User: The target is a response regulator receiver domain-containing protein from Bacteroidota: MKYKLLLIEDNLIDQLVTSQLLKKNLGLTDINIANNGREGMLWLKNSDINFNELIILLDIRMPEMDGFEFLSEYEKLPESLKHKTRIFMLSSTLDSEDIKRAEDNNYVQSLLSKPLPVNEFKRILFSDN

The starting design is a 63-residue minibinder: MSIDDLTDKQLERIARIFRSKKGREEFQEKYPGFDIEKKLKDAENKSPETLQELFIEFIDWLS

In silico complex, binder last:
Amino acid sequence: MKYKLLLIEDNLIDQLVTSQLLKKNLGLTDINIANNGREGMLWLKNSDINFNELIILLDIRMPEMDGFEFLSEYEKLPESLKHKTRIFMLSSTLDSEDIKRAEDNNYVQSLLSKPLPVNEFKRILFSDN
Amino acid sequence: MSIDDLTDKQLERIARIFRSKKGREEFQEKYPGFDIEKKLKDAENKSPETLQELFIEFIDWLS
């Protein structure tokens, strides 16, 4: 099964740690990194959708285009891409306003802490068999 | 040692301490012998490989 992962994260420490946790726990080596929401959106618009499922890990707090602004632009993308895509938001702080906004967004499967809780993430990914 | 040899817990500890100025300041106050701000500044300006080397150095220093 072909999985692609897009990590939208501006913090270099978090990019490296998240990538390494994914590699170690899920064997994922095809990890695409966007440094902000705008780069992530550009990647999606230019991407060849030759994959079975896309996973987006989306940081909430980013300069230029934050995670919720990204989701507003994401909503405008074709349904053919969105049906293949699962979005998880990431936050170093689990602020109640952000939790509520994430829960209220129809595209967000879950809000997860940073550093990535790999066992919880794996459980969610594989529970939708 | 390489970054591939770090455990999940070591990686998680690195992220919690290094990711924010608050985390680094709290660490620096508790452990003044490791100049975490200077080392991070030096590593960030070079390459992702130098960040990996810093993480390994940090874990070694703690052990």

Where does it sit?

Reply: The structures and binding changes here all come from computer prediction, not laboratory measurement. The binder covers a helical stretch of the target, including Leu12, Ile13, Asp14, Leu16, Val17, Gln20, Leu21, Lys24 and Asn25, plus loop residues Asn11, Ser92, Lys114 and Pro115. It mainly uses helices 1 and 4 and its N-terminal loop.

User: What do the binder mutations E12I and I14Y do in helix 1?

Reply: Predicted affinity decreases. Ile12 touches target Pro115 as the glutamate did, while Tyr14 finds no steady partner where isoleucine grazed target Ile13 and Val17. Neighboring contacts shift, with more lost than gained, so the added hydrophobic surface seems to buy nothing.

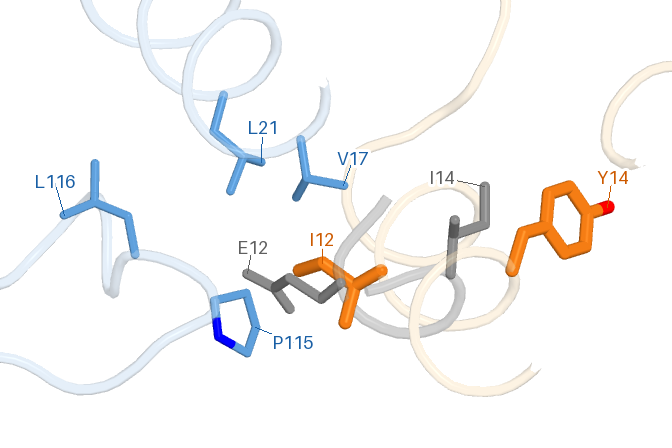
E12I and I14Y near target Val17 and Pro115, with old side chains gray, new ones orange and target residues blue. Throughout, dashed lines are the polar contacts of just the one model drawn; the text counts only contacts that most of the models share.

User: And D8Q with F55Y?

Reply: This design ranks far worse than the start. Gln8 still rests on target Leu21 but loses the aspartate's hydrogen bond to Asn25. In helix 4, Tyr55 keeps phenylalanine's contacts with target Ile13 and Leu16, bringing a hydroxyl to a greasy patch. Either change could be costly.

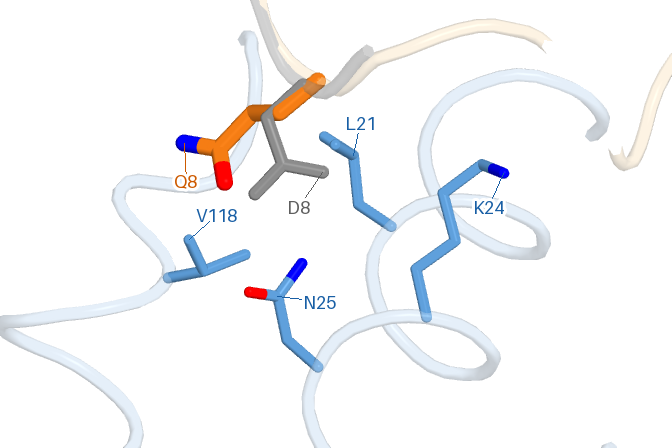
D8Q beside target Leu21, Lys24 and Asn25.

User: How about L11Y and L51H?

Reply: It is far inferior by the score, and the model cannot place the binder reliably. Binder Leu11 lay against target Gln20, Leu21 and Lys24, and Leu51 against target Leu12. Tyrosine may be too bulky, or histidine too polar.

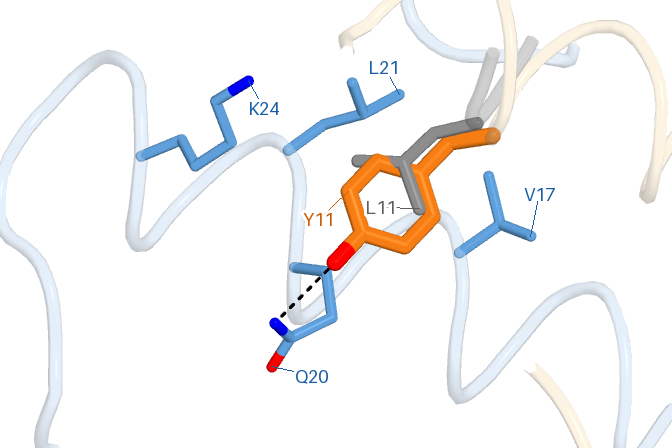
L11Y with target Val17, Gln20, Leu21 and Lys24.

User: What about E12Q with L51W?

Reply: It ranks worse. Gln12 keeps target Pro115, adding Leu21 and a hydrogen bond to the Leu116 backbone. Trp51 extends from target Leu12 onto Ile13 and Leu16. Binder Arg19 loses its backbone hydrogen bond to target Asn11, but the contacts don't clearly explain the decline.

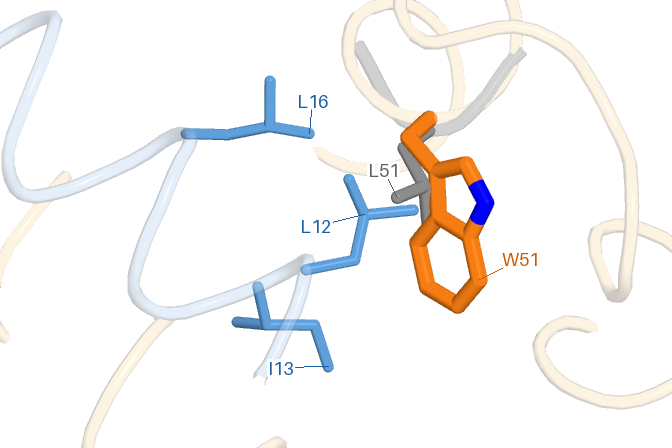
L51W beside target Leu12, Ile13 and Leu16.

User: Suppose the mutations are F18R and L51I.

Reply: Predicted affinity decreases sharply. Ile51 adds target Leu16 to Leu12. Where Phe18 touched only target Ile13, arginine also hydrogen-bonds to Asn11 and forms a salt bridge with Asp14. However, it approaches the positive Lys114, and binder Arg19 loses some contacts, suggesting crowded positive charge.

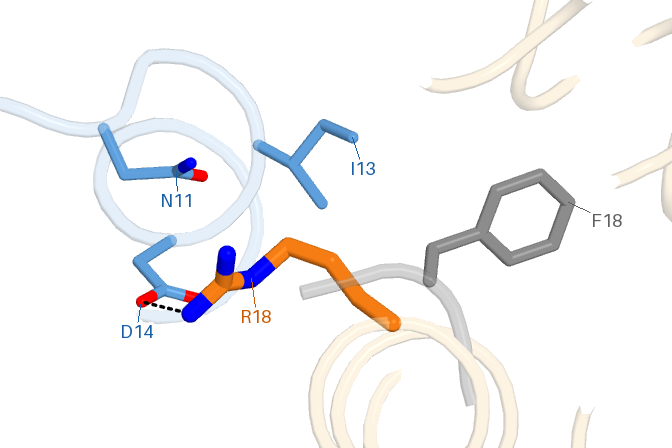
F18R near target Asn11, Ile13 and Asp14.

User: What happens with A15M and F55V?

Reply: The design ranks below the start. Met15 reaches beyond alanine's partner, target Val17, to Asp14, Lys114 and Pro115. But the smaller Val55 lets go of target Ile13, and binder Arg19 loses its salt bridge to Asp14. Those losses may outweigh the gain.

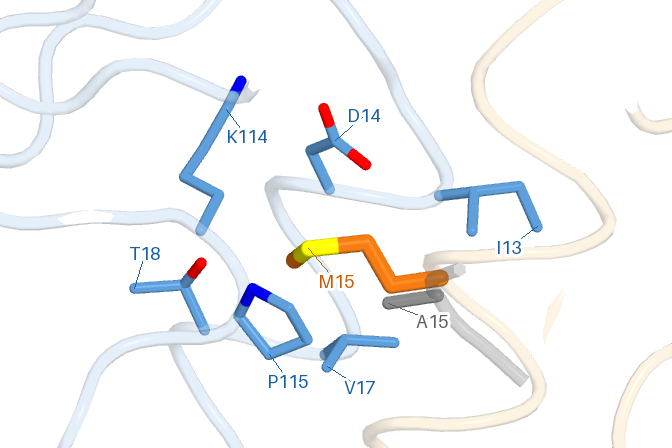
A15M among target Asp14, Val17, Lys114 and Pro115.

User: And A15W with L40F?

Reply: Predicted affinity increases, making this the current lead. Trp15 spans target Val17, Ser92, Lys114 and Pro115 and hydrogen-bonds to Asp14, plausibly filling space alanine left empty. In helix 3, Phe40 settles against target Ile13, which leucine only brushed, while binder Phe18 slips away from it. Both mutations carry forward, with their separate contributions unknown.

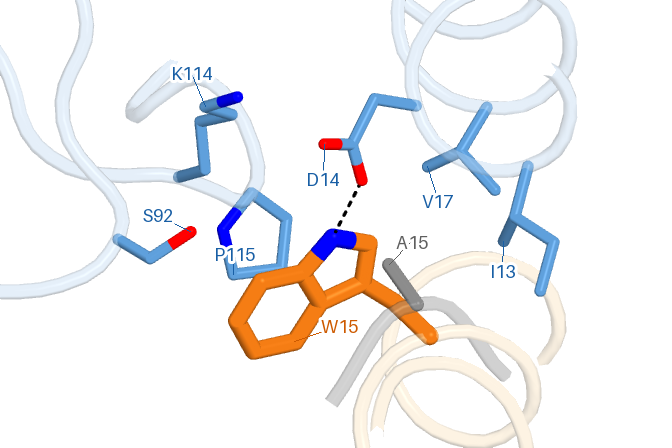
A15W among target Asp14, Val17, Ser92, Lys114 and Pro115.

User: What do I3L and R19H do to that design?

Reply: It ranks much worse. Leu3, in the N-terminal loop, keeps target Gln20 and adds Leu16. Arg19 had a salt bridge to target Asp14, a hydrogen bond to Asn11 and contact with Ile13. The shorter, mostly neutral histidine manages only a hydrogen bond to Asp14, probably the larger loss.

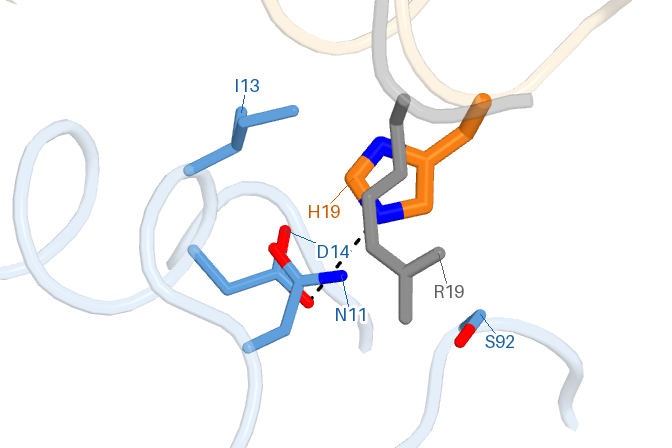
R19H near target Asn11, Ile13 and Asp14.

User: How do L6W and F18L fare?

Reply: The pair is inferior by the score to the current lead. Trp6 preserves the loop's backbone hydrogen bond to target Lys24 and leans on Gln20, while Leu18 meets target Ile13 more firmly than phenylalanine did. Binder Asp4 loses its hydrogen bond to Gln20, perhaps disturbed by the bulky ring.

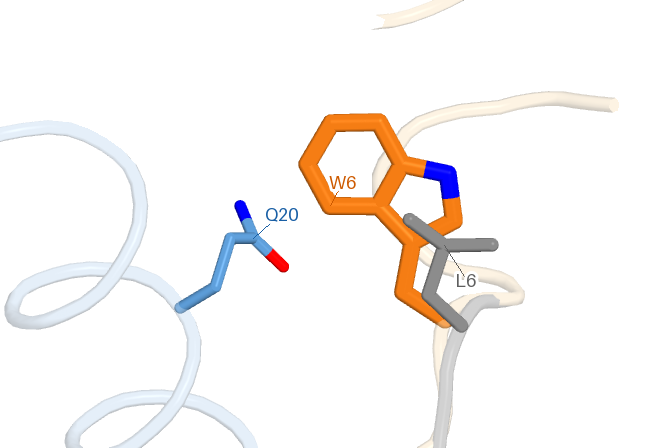
L6W next to target Gln20.

User: What about L11I and W15Y?

Reply: Predicted affinity decreases. Ile11 keeps target Leu21 and trades Gln20 for Val17 and Lys24. Tyr15 retains target Val17, Lys114 and Pro115 but misses Ser92 and the hydrogen bond to Asp14, so tryptophan's shape may suit this spot better.

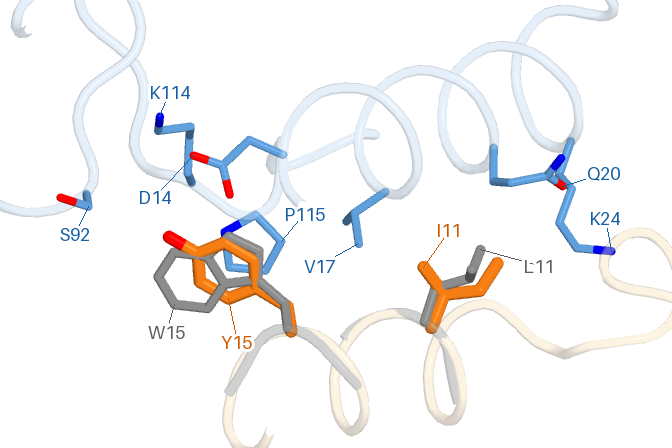
W15Y and L11I with target Asp14, Val17, Gln20 and Pro115.

User: And R16Y with F18L?

Reply: This design is superior by the score and becomes the current lead, keeping both mutations. Leu18 again makes firmer contact with target Ile13. Tyr16 has no steady partner, where arginine skimmed target Pro115. Binder Arg19 no longer sits close to the like-charged Lys114, and Glu44 reaches target Leu12. The benefit may be indirect, and F18L cannot claim it alone, having also appeared in a design that ranked worse.

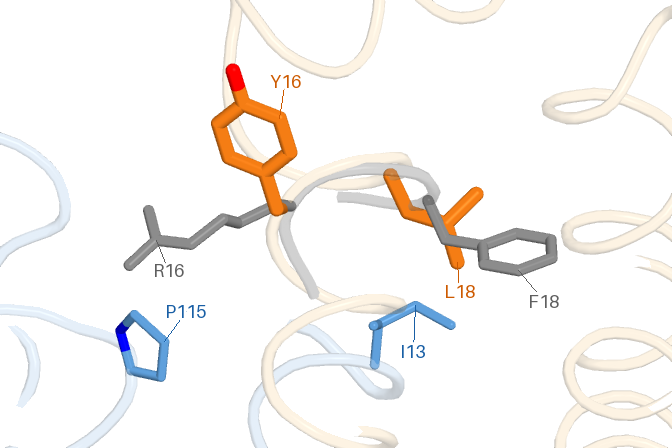
F18L and R16Y with target Ile13 and Pro115.

User: What follows from I3V and E44R?

Reply: The design ranks worse than the current lead. The shorter Val3 keeps target Gln20 but loses Leu16. In helix 3, Arg44 hardly reaches target Leu12, which glutamate rested against, and binder Phe40 leaves Ile13. Thinner coverage of this hydrophobic patch is a likely cause.

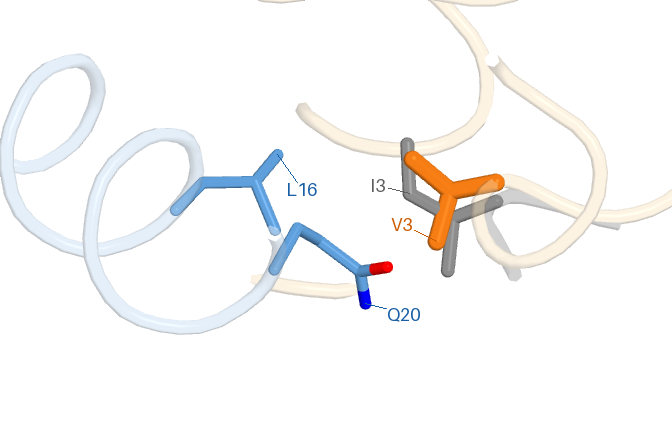
I3V beside target Leu16 and Gln20.

User: How about D4T with L11Q?

Reply: Predicted affinity decreases steeply, with no dependable binding pose. Binder Asp4 hydrogen-bonded to target Gln20 and, through backbone, Lys24, while Leu11 nestled among Gln20, Leu21 and Lys24. Threonine drops a charge and glutamine makes a hydrophobic contact polar; either might undermine this end of the interface.

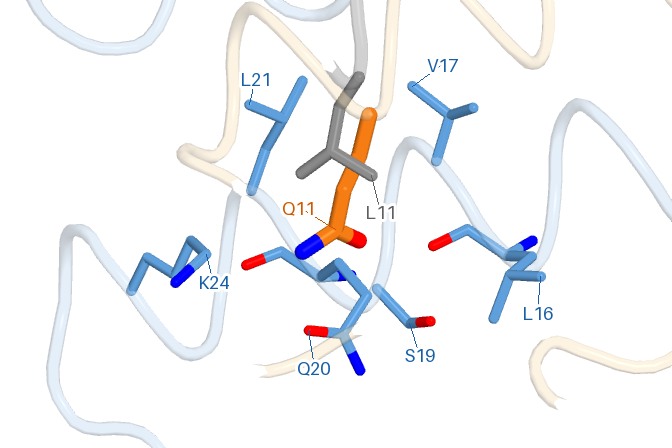
L11Q, overlaid on the earlier design's pose, near target Gln20, Leu21 and Lys24.

User: And R19L with E44L?

Reply: It ranks far worse, and its placement is too uncertain to read contacts from. Binder Glu44 had only touched target Leu12. Leucine at 19 cannot reproduce arginine's bonds to target Asn11 and Asp14, making it the likelier culprit, consistent with the histidine design.

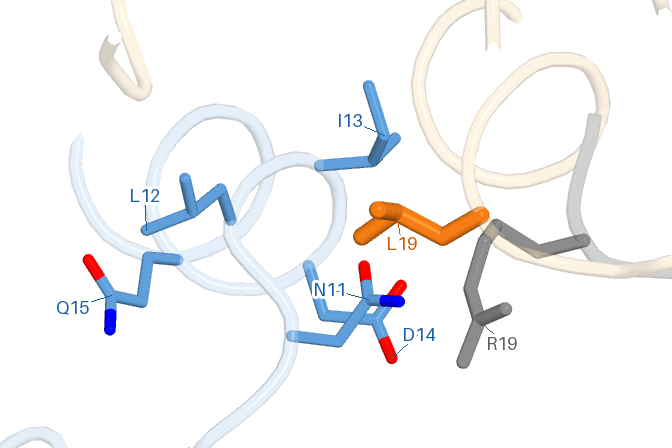
R19L, overlaid on the earlier design's pose, near target Asn11, Ile13 and Asp14.

User: What do W15F and E44Q give?

Reply: A large decrease in predicted affinity. Gln44 keeps target Leu12 and adds Ile13. Phe15 still touches target Asp14, Val17, Lys114 and Pro115, but loses Ser92 and has no donor for the Asp14 hydrogen bond. Binder Arg19 also loses its bond to target Asn11. The weakened polar network may be responsible.

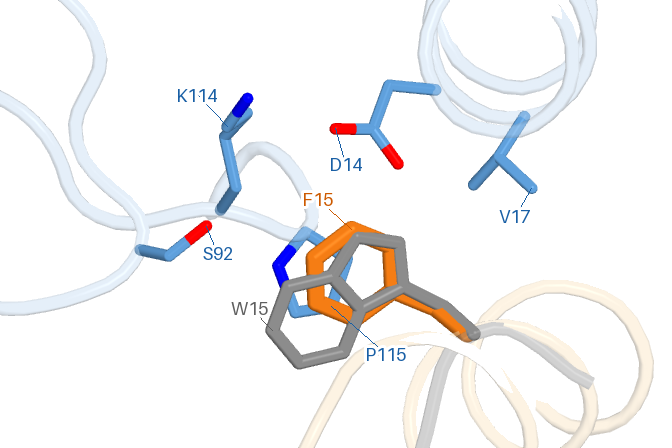
W15F among target Asp14, Val17, Ser92, Lys114 and Pro115.

User: What about L6Y and F55I?

Reply: The result is inferior by the score. Tyr6 simply maintains the backbone hydrogen bond to target Lys24. Phe55 covered target Ile13, Leu16 and Val17, whereas isoleucine reaches only Leu16, and binder Phe40 and Leu51 shed contacts too. As with valine, the side chain seems too small.

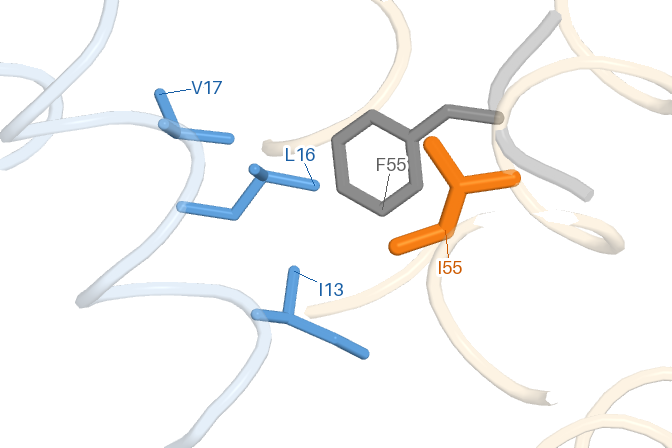
F55I beside target Ile13, Leu16 and Val17.

User: Which design is best overall?

Reply: The one carrying A15W, R16Y, F18L and L40F, which ranks better than the start and has a confidently predicted interface: MSIDDLTDKQLERIWYILRSKKGREEFQEKYPGFDIEKKFKDAENKSPETLQELFIEFIDWLS

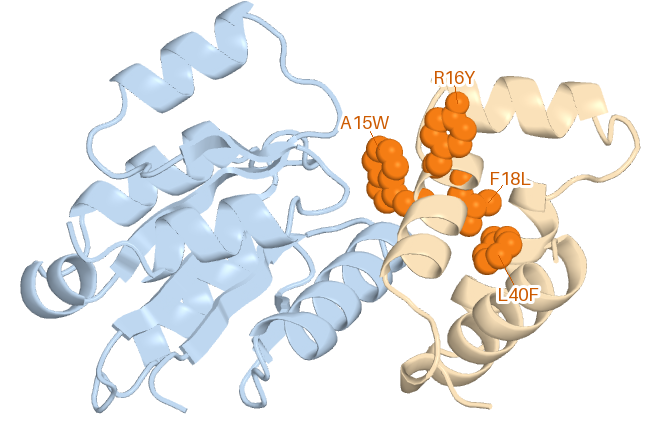
The final complex, with the target pale blue, the binder pale orange and side chains that differ from the start as orange spheres.

User: So what does this target want from a binder?

Reply: Mutations came in pairs, so single-position preferences are inferences. The predictions favor tryptophan at binder position 15, spanning target Val17 and the loops while hydrogen-bonding to Asp14, and arginine at 19, engaging Asp14 and Asn11. They favor hydrophobic cover for target Leu12, Ile13 and Leu16, supplied by binder Ile3, Leu18, Phe40, Leu51 and Phe55. Around target Gln20, Leu21, Lys24 and Asn25, they favor leucine at 11, flanked by hydrogen-bonding aspartates at 4 and 8.

They argue against smaller rings at 15, replacing Arg19, polar or bulky residues at 11, shrinking or hydroxylating Phe55, and extra positive charge near target Lys114. Added contacts alone do not guarantee higher predicted affinity, especially when existing hydrogen bonds disappear.